Researcher: The target is a bacterial sce7726 family protein, with this sequence: MKSLYNYLKKSYRNEYFYKNTILNKLLRGRHSINTTTALSEMPIGKSIADFILLNGKGVVYEIKTELDKLDRLDNQINDYYEVFNYVVVITNDKHLNKVMARYKDTTVGILVLTTRNTLSEVQKPKENNSLLNTKAMYNFLRKEERKRVIAQNHM

The starting minibinder is: MRRRRLDAEVRVRFTAFHGGRPLRVRLAIVDGKAYIIVTDENGRERVAEAPIDVDDDSPDSPETMQELLQAIVEVISEFVEEEEEEEEEQ

The predicted pose of the binder on its target:
């Protein structure tokens, strides 16, 4: 019984396993579960974001399973950056090298769901305002953050 | 431009999680107006008008999306606050 469970957990690569594990770990470890609103499968532009976690700022998490192709990832990330200034790709050992080759040293955050079911941070996301509509960005920021940004830009 | 009354329909469905609770969220167009509908697992609902111009030819603009997301968060927050008040009164 225990050996079969471990086999299925290791071999189980479908979308539900990755998404359930990741959401729980994000809410418990990286965000406050009581104050974070997580939106699942939200359309943004021509893309559908896997998770958007909102707690003062918005972070889009795009999950790539072992079975996913990475062909649309650039377009997805560009769509997300039009609305949000933080985007994180959550990948696995199979795709890590390709994701790193493309996004290392960019603003894109990179997390890996390891074979031990831990989220390992390979690259921390950085704020990216290059594609944001400035008015929309200010409406989304908290009131105090908007005040600071405006003062800095009027020096 | 008025749609027929029978053409009211849900345009977007997704799940939100707030305080670890799953809530169903729907965006519906009724009589040319957009509404956000939040429903919990017991069928309790809260409805609010969404800040979306249904006659706009560019409904997917980043500005419109950010306004919609802010409104969704506000509706969810109000839904949770109302539930807490009702539980205290019981």
């Amino acid at each position: 019984m225990k050996s079969l469970y471990n086999y299925l957990k290791k071999s189980y690569r479908n979308e539900y396993f990755y998404k359930n594990t990741i959401l729980n770990k994000l809410l418990r470890g990286r965000h406050s579960i009581n104050t974070t609103t997580a939106l699942s499968e939200m359309p943004i532009g021509k893309s559908i974001a896997d998770f958007i976690l909102l707690n003062g700022k918005g972070v889009v998490y795009e999950i790539k399973t072992e079975l996913d192709k990475l062909d649309r990832l650039d377009n997805q990330i560009n769509d997300y950056y039009e609305v949000f200034n933080y985007v994180v790709v959550i990948t696995n050992d199979k795709h890590l090298n390709k994701v790193m080759a493309r996004y290392k040293d960019t603003t894109v955050g990179i997390l890996v769901l390891t074979t031990r079911n831990t989220l390992s941070e390979v690259q921390k996301p950085k704020e990216n305002n290059s594609l944001l509509n400035t008015k929309a960005m200010y409406n989304f920021l908290r009131k105090e953050e908007r005040k600071r940004v405006i003062a800095q830009n009027h020096m | 431009m008025r749609r027929r009354r029978l053409d009211a329909e849900v345009r977007v469905r997704f799940t939100a999680f707030h305080g670890g609770r799953p809530l169903r969220v729907r965006l519906a167009i009724v009589d040319g107006k957009a509404y956000i509908i939040v429903t919990d697992e017991n069928g309790r609902e809260r409805v609010a008008e969404a800040p979306i111009d249904v006659d706009d030819d560019s409904p997917d603009s980043p500005e419109t999306m950010q306004e919609l997301l802010q409104a969704i968060v506000e509706v969810i927050s109000e839904f949770v606050e109302e539930e807490e008040e009702e539980e205290e009164e019981q």

Modeller: All structures here are computed, and each mutation's effect is inferred from a prediction rather than measured.

Researcher: The first variant is E83L, in the binder's helix, where the glutamate has no steady contact with the target. What happens?

Modeller: It is predicted to bind far better and becomes the parent sequence. The leucine makes no steady contact either. The pose shifts, but the contacts don't explain the gain.

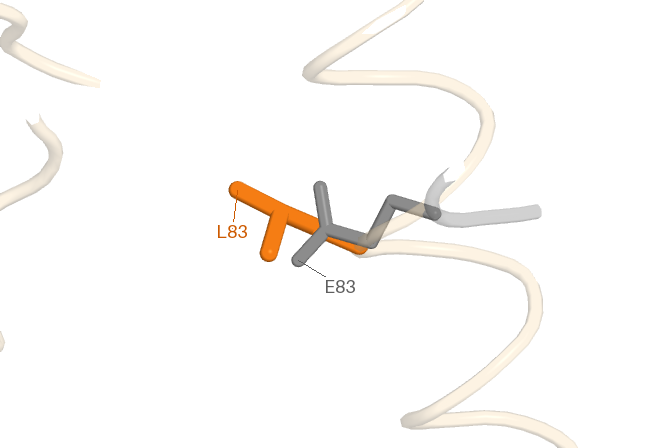
Binder mutation E83L, with the old side chain gray and the new one orange; target residues, blue in these close-ups, are too distant to appear here. These views use one predicted model apiece and draw its polar contacts as dashes; the text goes by what most predictions agree on, which may be fewer bonds.

Researcher: What about I76Q? That helix isoleucine rests against target T37.

Modeller: The calculation strongly disfavors it, and no reliable pose emerges. A polar amide is probably a poor substitute for a branched hydrocarbon here.

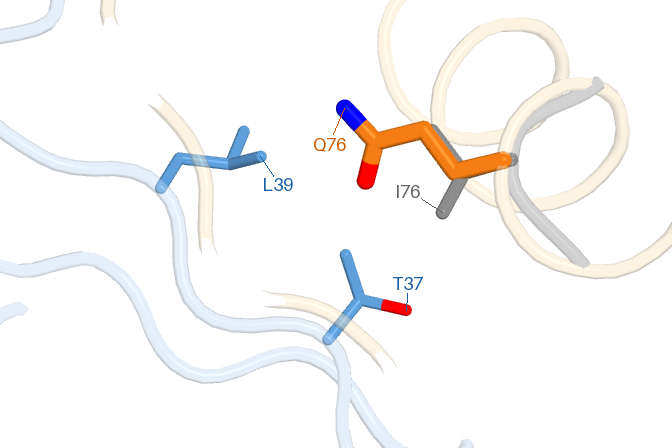
I76Q laid onto the parent's pose, near target T37 and L39.

Researcher: On the binder's strand, H18 hydrogen-bonds to target T37. How does H18Q fare?

Modeller: It scores below the parent. Glutamine keeps the hydrogen bond in a shifted pose, so that bond alone apparently isn't all that matters at this position.

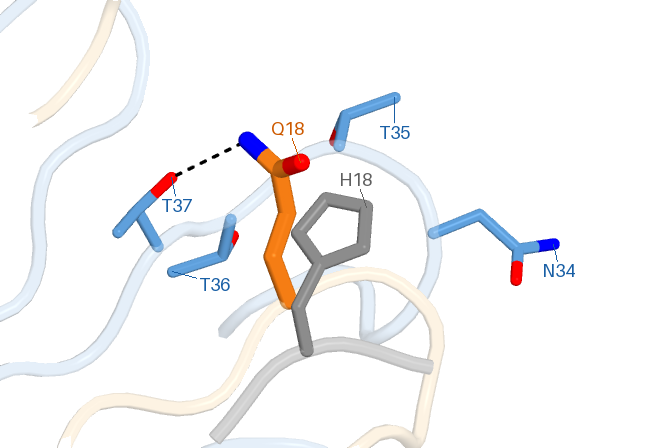
H18Q beside target N34, T35, T36 and T37.

Researcher: L69, in the helix, packs against target M42 and F84. And L69F?

Modeller: That is predicted to weaken binding. Phenylalanine keeps both partners and adds target L39 and V83, but the pose moves. The ring may be too bulky to fit without displacing the helix.

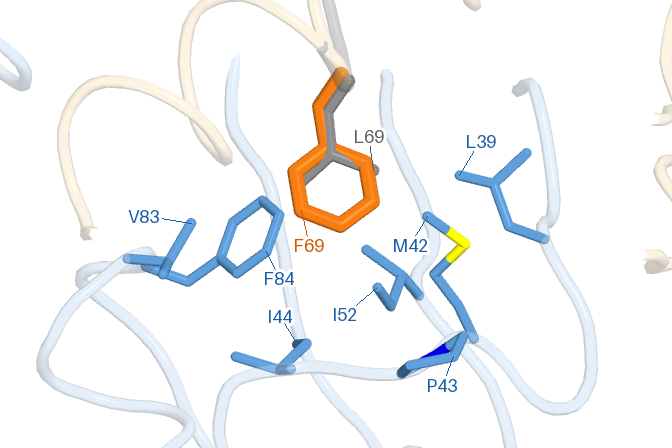
L69F in the new pose, with target residues including L39, M42, V83 and F84.

Researcher: Next is F17Q. The ring touches target L23 and A38, and its backbone hydrogen-bonds to that of A38.

Modeller: The calculation favors it, so it joins E83L in the parent sequence. Glutamine gives up the packing but keeps the backbone bond. In the shifted pose, binder G19 gains a backbone bond to target I33, binder Q66 bonds to the backbone of target V83, and binder M65 reaches target I44, while binder P62 leaves target L132. Removing the ring may let the binder settle better along the target's strand.

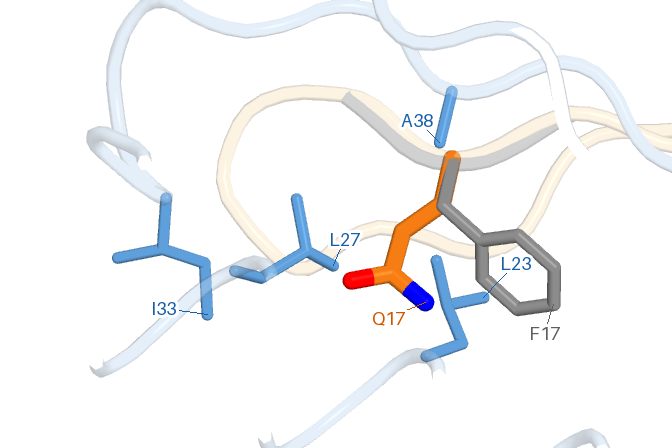
F17Q in the new pose, near target L23, L27, I33 and A38.

Researcher: Back at the isoleucine that meets target T37, what does I76M do?

Modeller: It scores far below the parent. Methionine still touches T37, but the binder adopts a different pose. Since both glutamine and methionine fare badly, isoleucine's compact, branched shape seems to matter beyond its hydrophobicity.

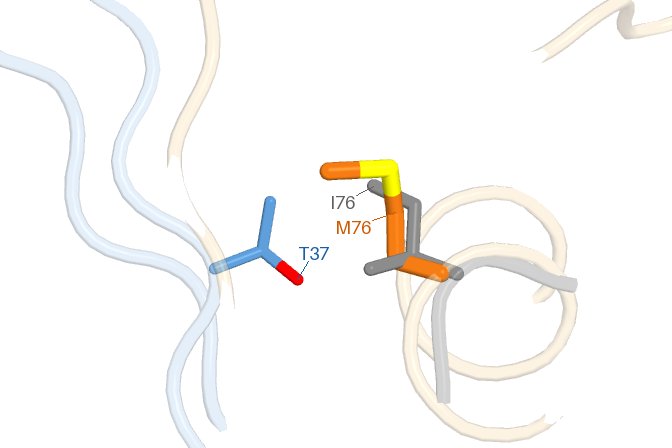
I76M in the new pose, beside target T37.

Researcher: E67K reverses a charge on the helix, at a residue with no lasting target contact.

Modeller: It is predicted to be tolerated, with no real gain, so the parent stays. Lysine finds no steady partner either, which may be why the charge matters little. The pose shifts, costing binder G19 its bond to target I33 and binder Q66 its packing against target V83.

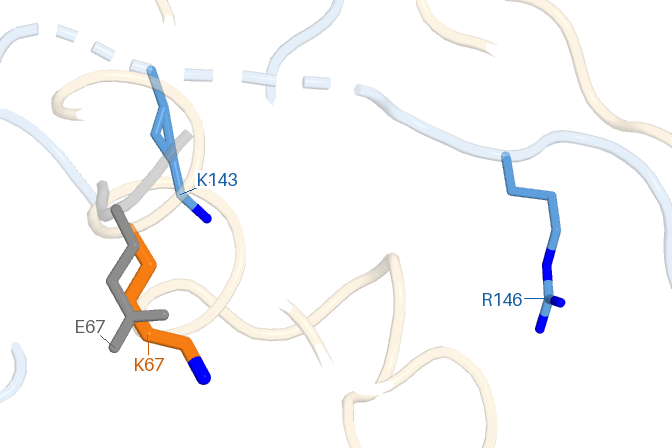
E67K with target K143 and R146.

Researcher: Binder Q17 holds target A38 only through the backbone. What about Q17Y?

Modeller: It is predicted to bind much worse. Tyrosine keeps that bond and lies against target L23, A38 and S40, but in a different pose. Glutamine outscores both aromatic residues, suggesting that a large ring interferes with how the strands meet.

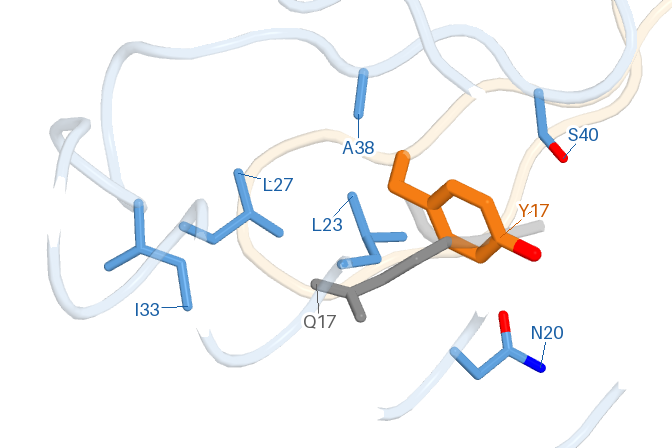
Q17Y among target residues including L23, A38 and S40.

Researcher: G19P changes the loop glycine whose backbone bonds to that of target I33.

Modeller: It is predicted to be very damaging, and the binder can't be placed with confidence. Proline lacks an amide hydrogen and restricts backbone angles, either of which could disrupt this loop.

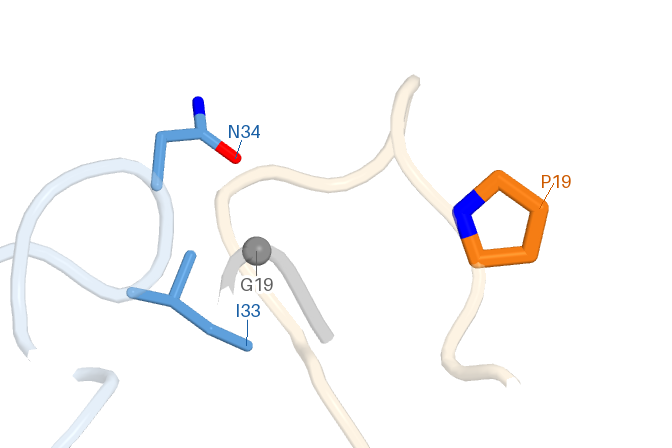
G19P laid onto the parent's pose, near target I33 and N34.

Researcher: On the strand, F14 sits against target L39 and M42. How does F14Y compare?

Modeller: It scores far lower. Tyrosine touches target M42 and P43 but loses L39. As the pose shifts, binder M65 and Q66 lose their packing against target I44 and V83, respectively. The hydroxyl probably fits poorly in this hydrophobic patch and redirects the ring.

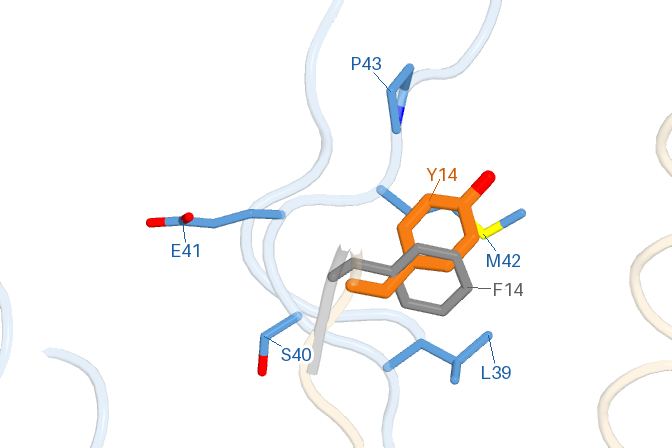
F14Y along target L39 through P43.

Researcher: Binder G20, in the loop, only grazes target I33. What comes of G20Q?

Modeller: The calculation disfavors it heavily. Glutamine packs against I33, but the pose shifts and neighboring G19 loses its backbone bond to that residue. The loop may need a shape that glycine adopts more easily.

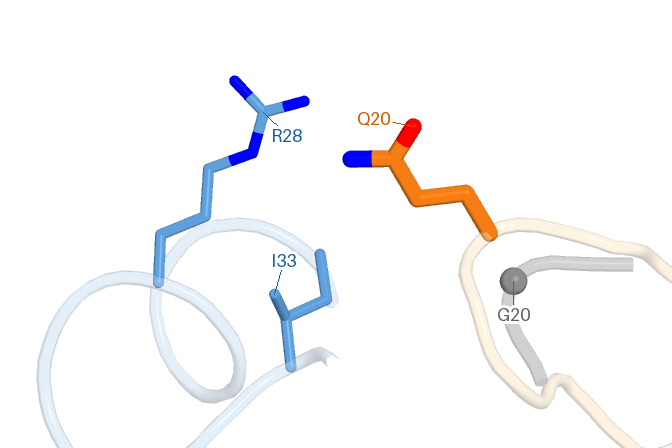
G20Q with target R28 and I33.

Researcher: Binder T15 pairs with target S40, backbone to backbone. And T15V?

Modeller: It is predicted to weaken binding greatly. The backbone bond survives, though the pose shifts and binder M65 loses target I44. Valine resembles threonine in shape, so the missing hydroxyl may matter, but the contacts don't show how.

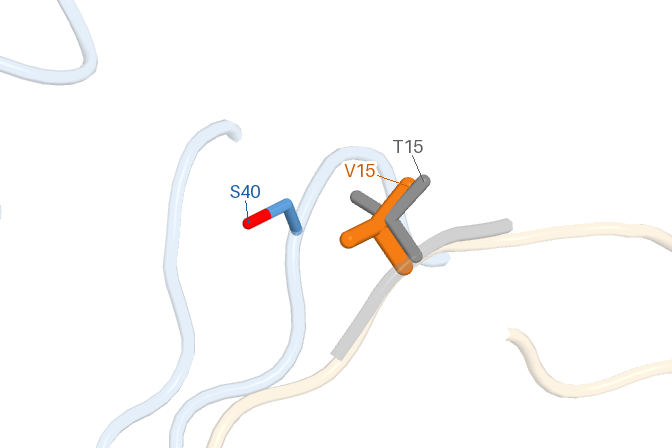
T15V beside target S40.

Researcher: F14M replaces the ring that lies against target L39 and M42.

Modeller: It scores below the parent. Methionine touches only M42, and binder M65 again loses target I44. Both replacements at this position lose L39, so phenylalanine's advantage is probably that it spans both hydrophobic partners.

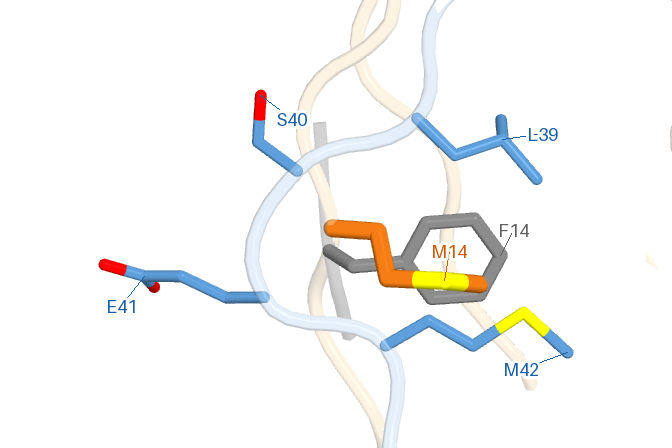
F14M along target L39 through M42.

Researcher: What about L69A, which shortens the leucine contacting target M42 and F84?

Modeller: It scores about level with the parent and isn't kept. Alanine retains F84 but loses M42, and in the shifted pose binder M65 leaves target I44. This site seems to accept less bulk more readily than more. The M65 contact also looks dispensable, so its loss is a weak explanation for the earlier drops.

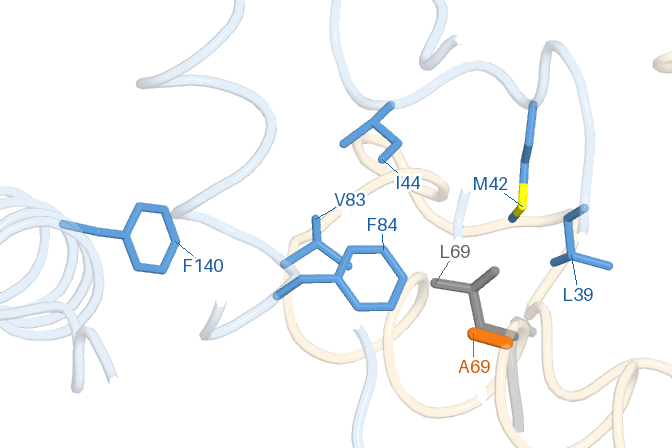
L69A with target residues including M42, I44 and F84.

Researcher: Binder Q66 hydrogen-bonds to the backbone of target V83 and packs against V83 and A136. What does Q66I do?

Modeller: It is predicted to bind far worse. Isoleucine keeps the packing and adds target F140, but its side chain cannot hydrogen-bond. The pose shifts, and binder M65 loses target I44. The target's backbone here probably needs a polar partner, which extra hydrophobic contact doesn't replace.

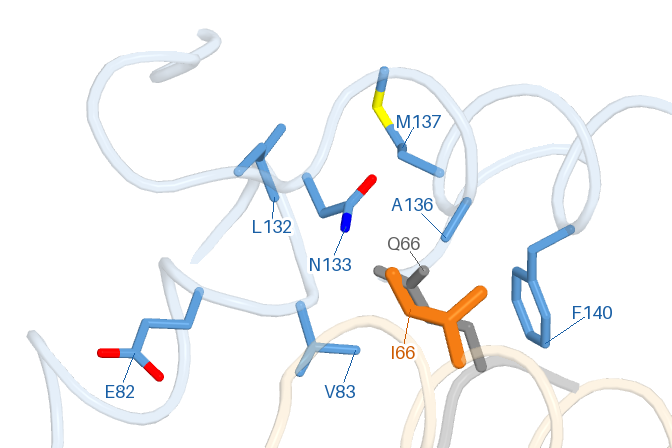
Q66I with target residues including V83, A136 and F140.

Researcher: Now H18R and Q66R together. The histidine bonds to target T37, while the glutamine bonds to the backbone of target V83 and touches V83 and A136.

Modeller: The pair is predicted to be advantageous, and both enter the parent sequence. In a shifted pose, R18 keeps the T37 bond and also packs against target T35 and T37. R66 bonds to the backbone of target E82 and still touches V83. Arginine combines a long chain for packing with a tip that donates hydrogen bonds, but this variant can't apportion the credit.

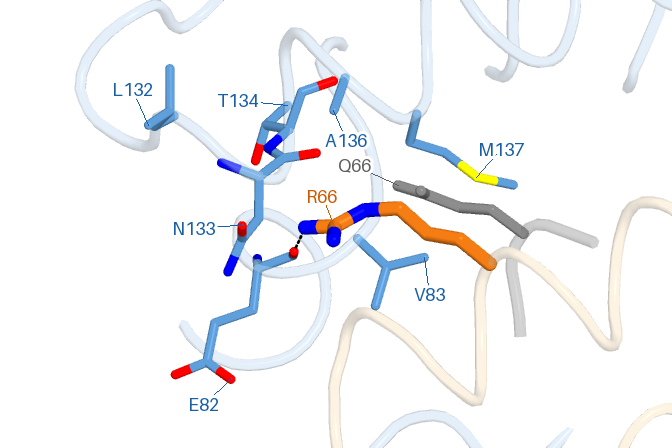
Q66R, one of the paired mutations, with target residues including E82 and V83.

Researcher: Binder V12, on the strand, touches target P43. How does V12A do?

Modeller: The calculation finds little difference, and the parent stands. Alanine has no steady contact and the pose shifts, so the packing against P43 likely contributes little.

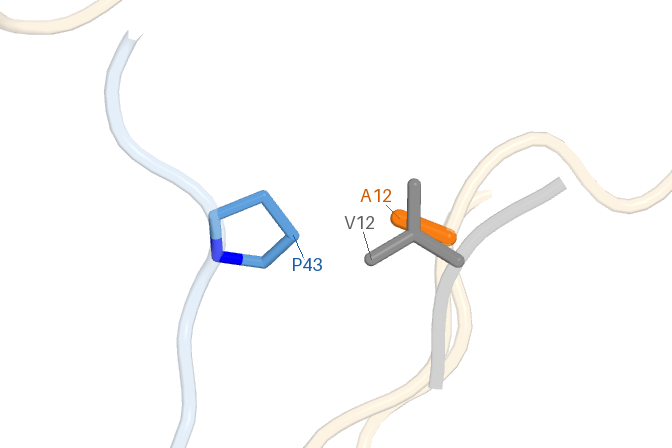
V12A beside target P43.

Researcher: R66Q restores glutamine where the arginine bonds to the backbone of target E82 and rests against V83.

Modeller: It scores about the same, so R66 stays. Glutamine bonds to the backbone of target V83 instead, and either hydrogen-bond donor seems to serve. Because this variant retains R18, the pair's gain most likely came from H18R.

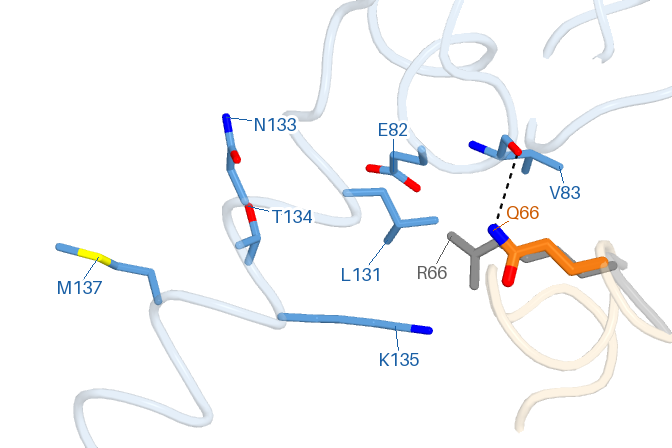
R66Q with target residues including E82 and V83.

Researcher: Which design is best overall?

Modeller: The one carrying F17Q, H18R, Q66R and E83L. It scores far above the starting design, and its interface is predicted with confidence. Its sequence is: MRRRRLDAEVRVRFTAQRGGRPLRVRLAIVDGKAYIIVTDENGRERVAEAPIDVDDDSPDSPETMRELLQAIVEVISEFVEELEEEEEEQ

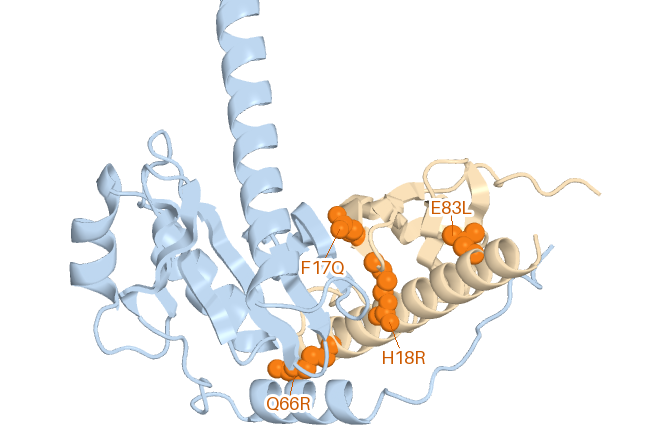
The final complex, with the target pale blue, the binder pale orange and the mutated side chains as orange spheres.

Researcher: What does this target want from a binder?

Modeller: The predictions favor a strand that pairs with the target's backbone at A38 and S40, alongside a helix covering T37, M42, L54, V83 and F84.

On the binder's strand, they favor phenylalanine at 14 to span target L39 and M42, threonine at 15, glutamine over an aromatic ring at 17, and arginine at 18 to pack and hydrogen-bond around target T35 and T37. The following loop does best with its glycines at 19 and 20.

In the binder's helix, they favor a hydrogen-bond donor at 66 for the target backbone at E82 or V83, leucine or alanine at 69, and branched isoleucine at 76. Leucine at 83 is strongly favored for reasons the contacts don't reveal, while positions 12 and 67 tolerate the changes tried.

The predictions argue against adding bulk simply to touch more of the target: tyrosine at 17, glutamine at 20 and phenylalanine at 69 all extend their contacts yet score worse.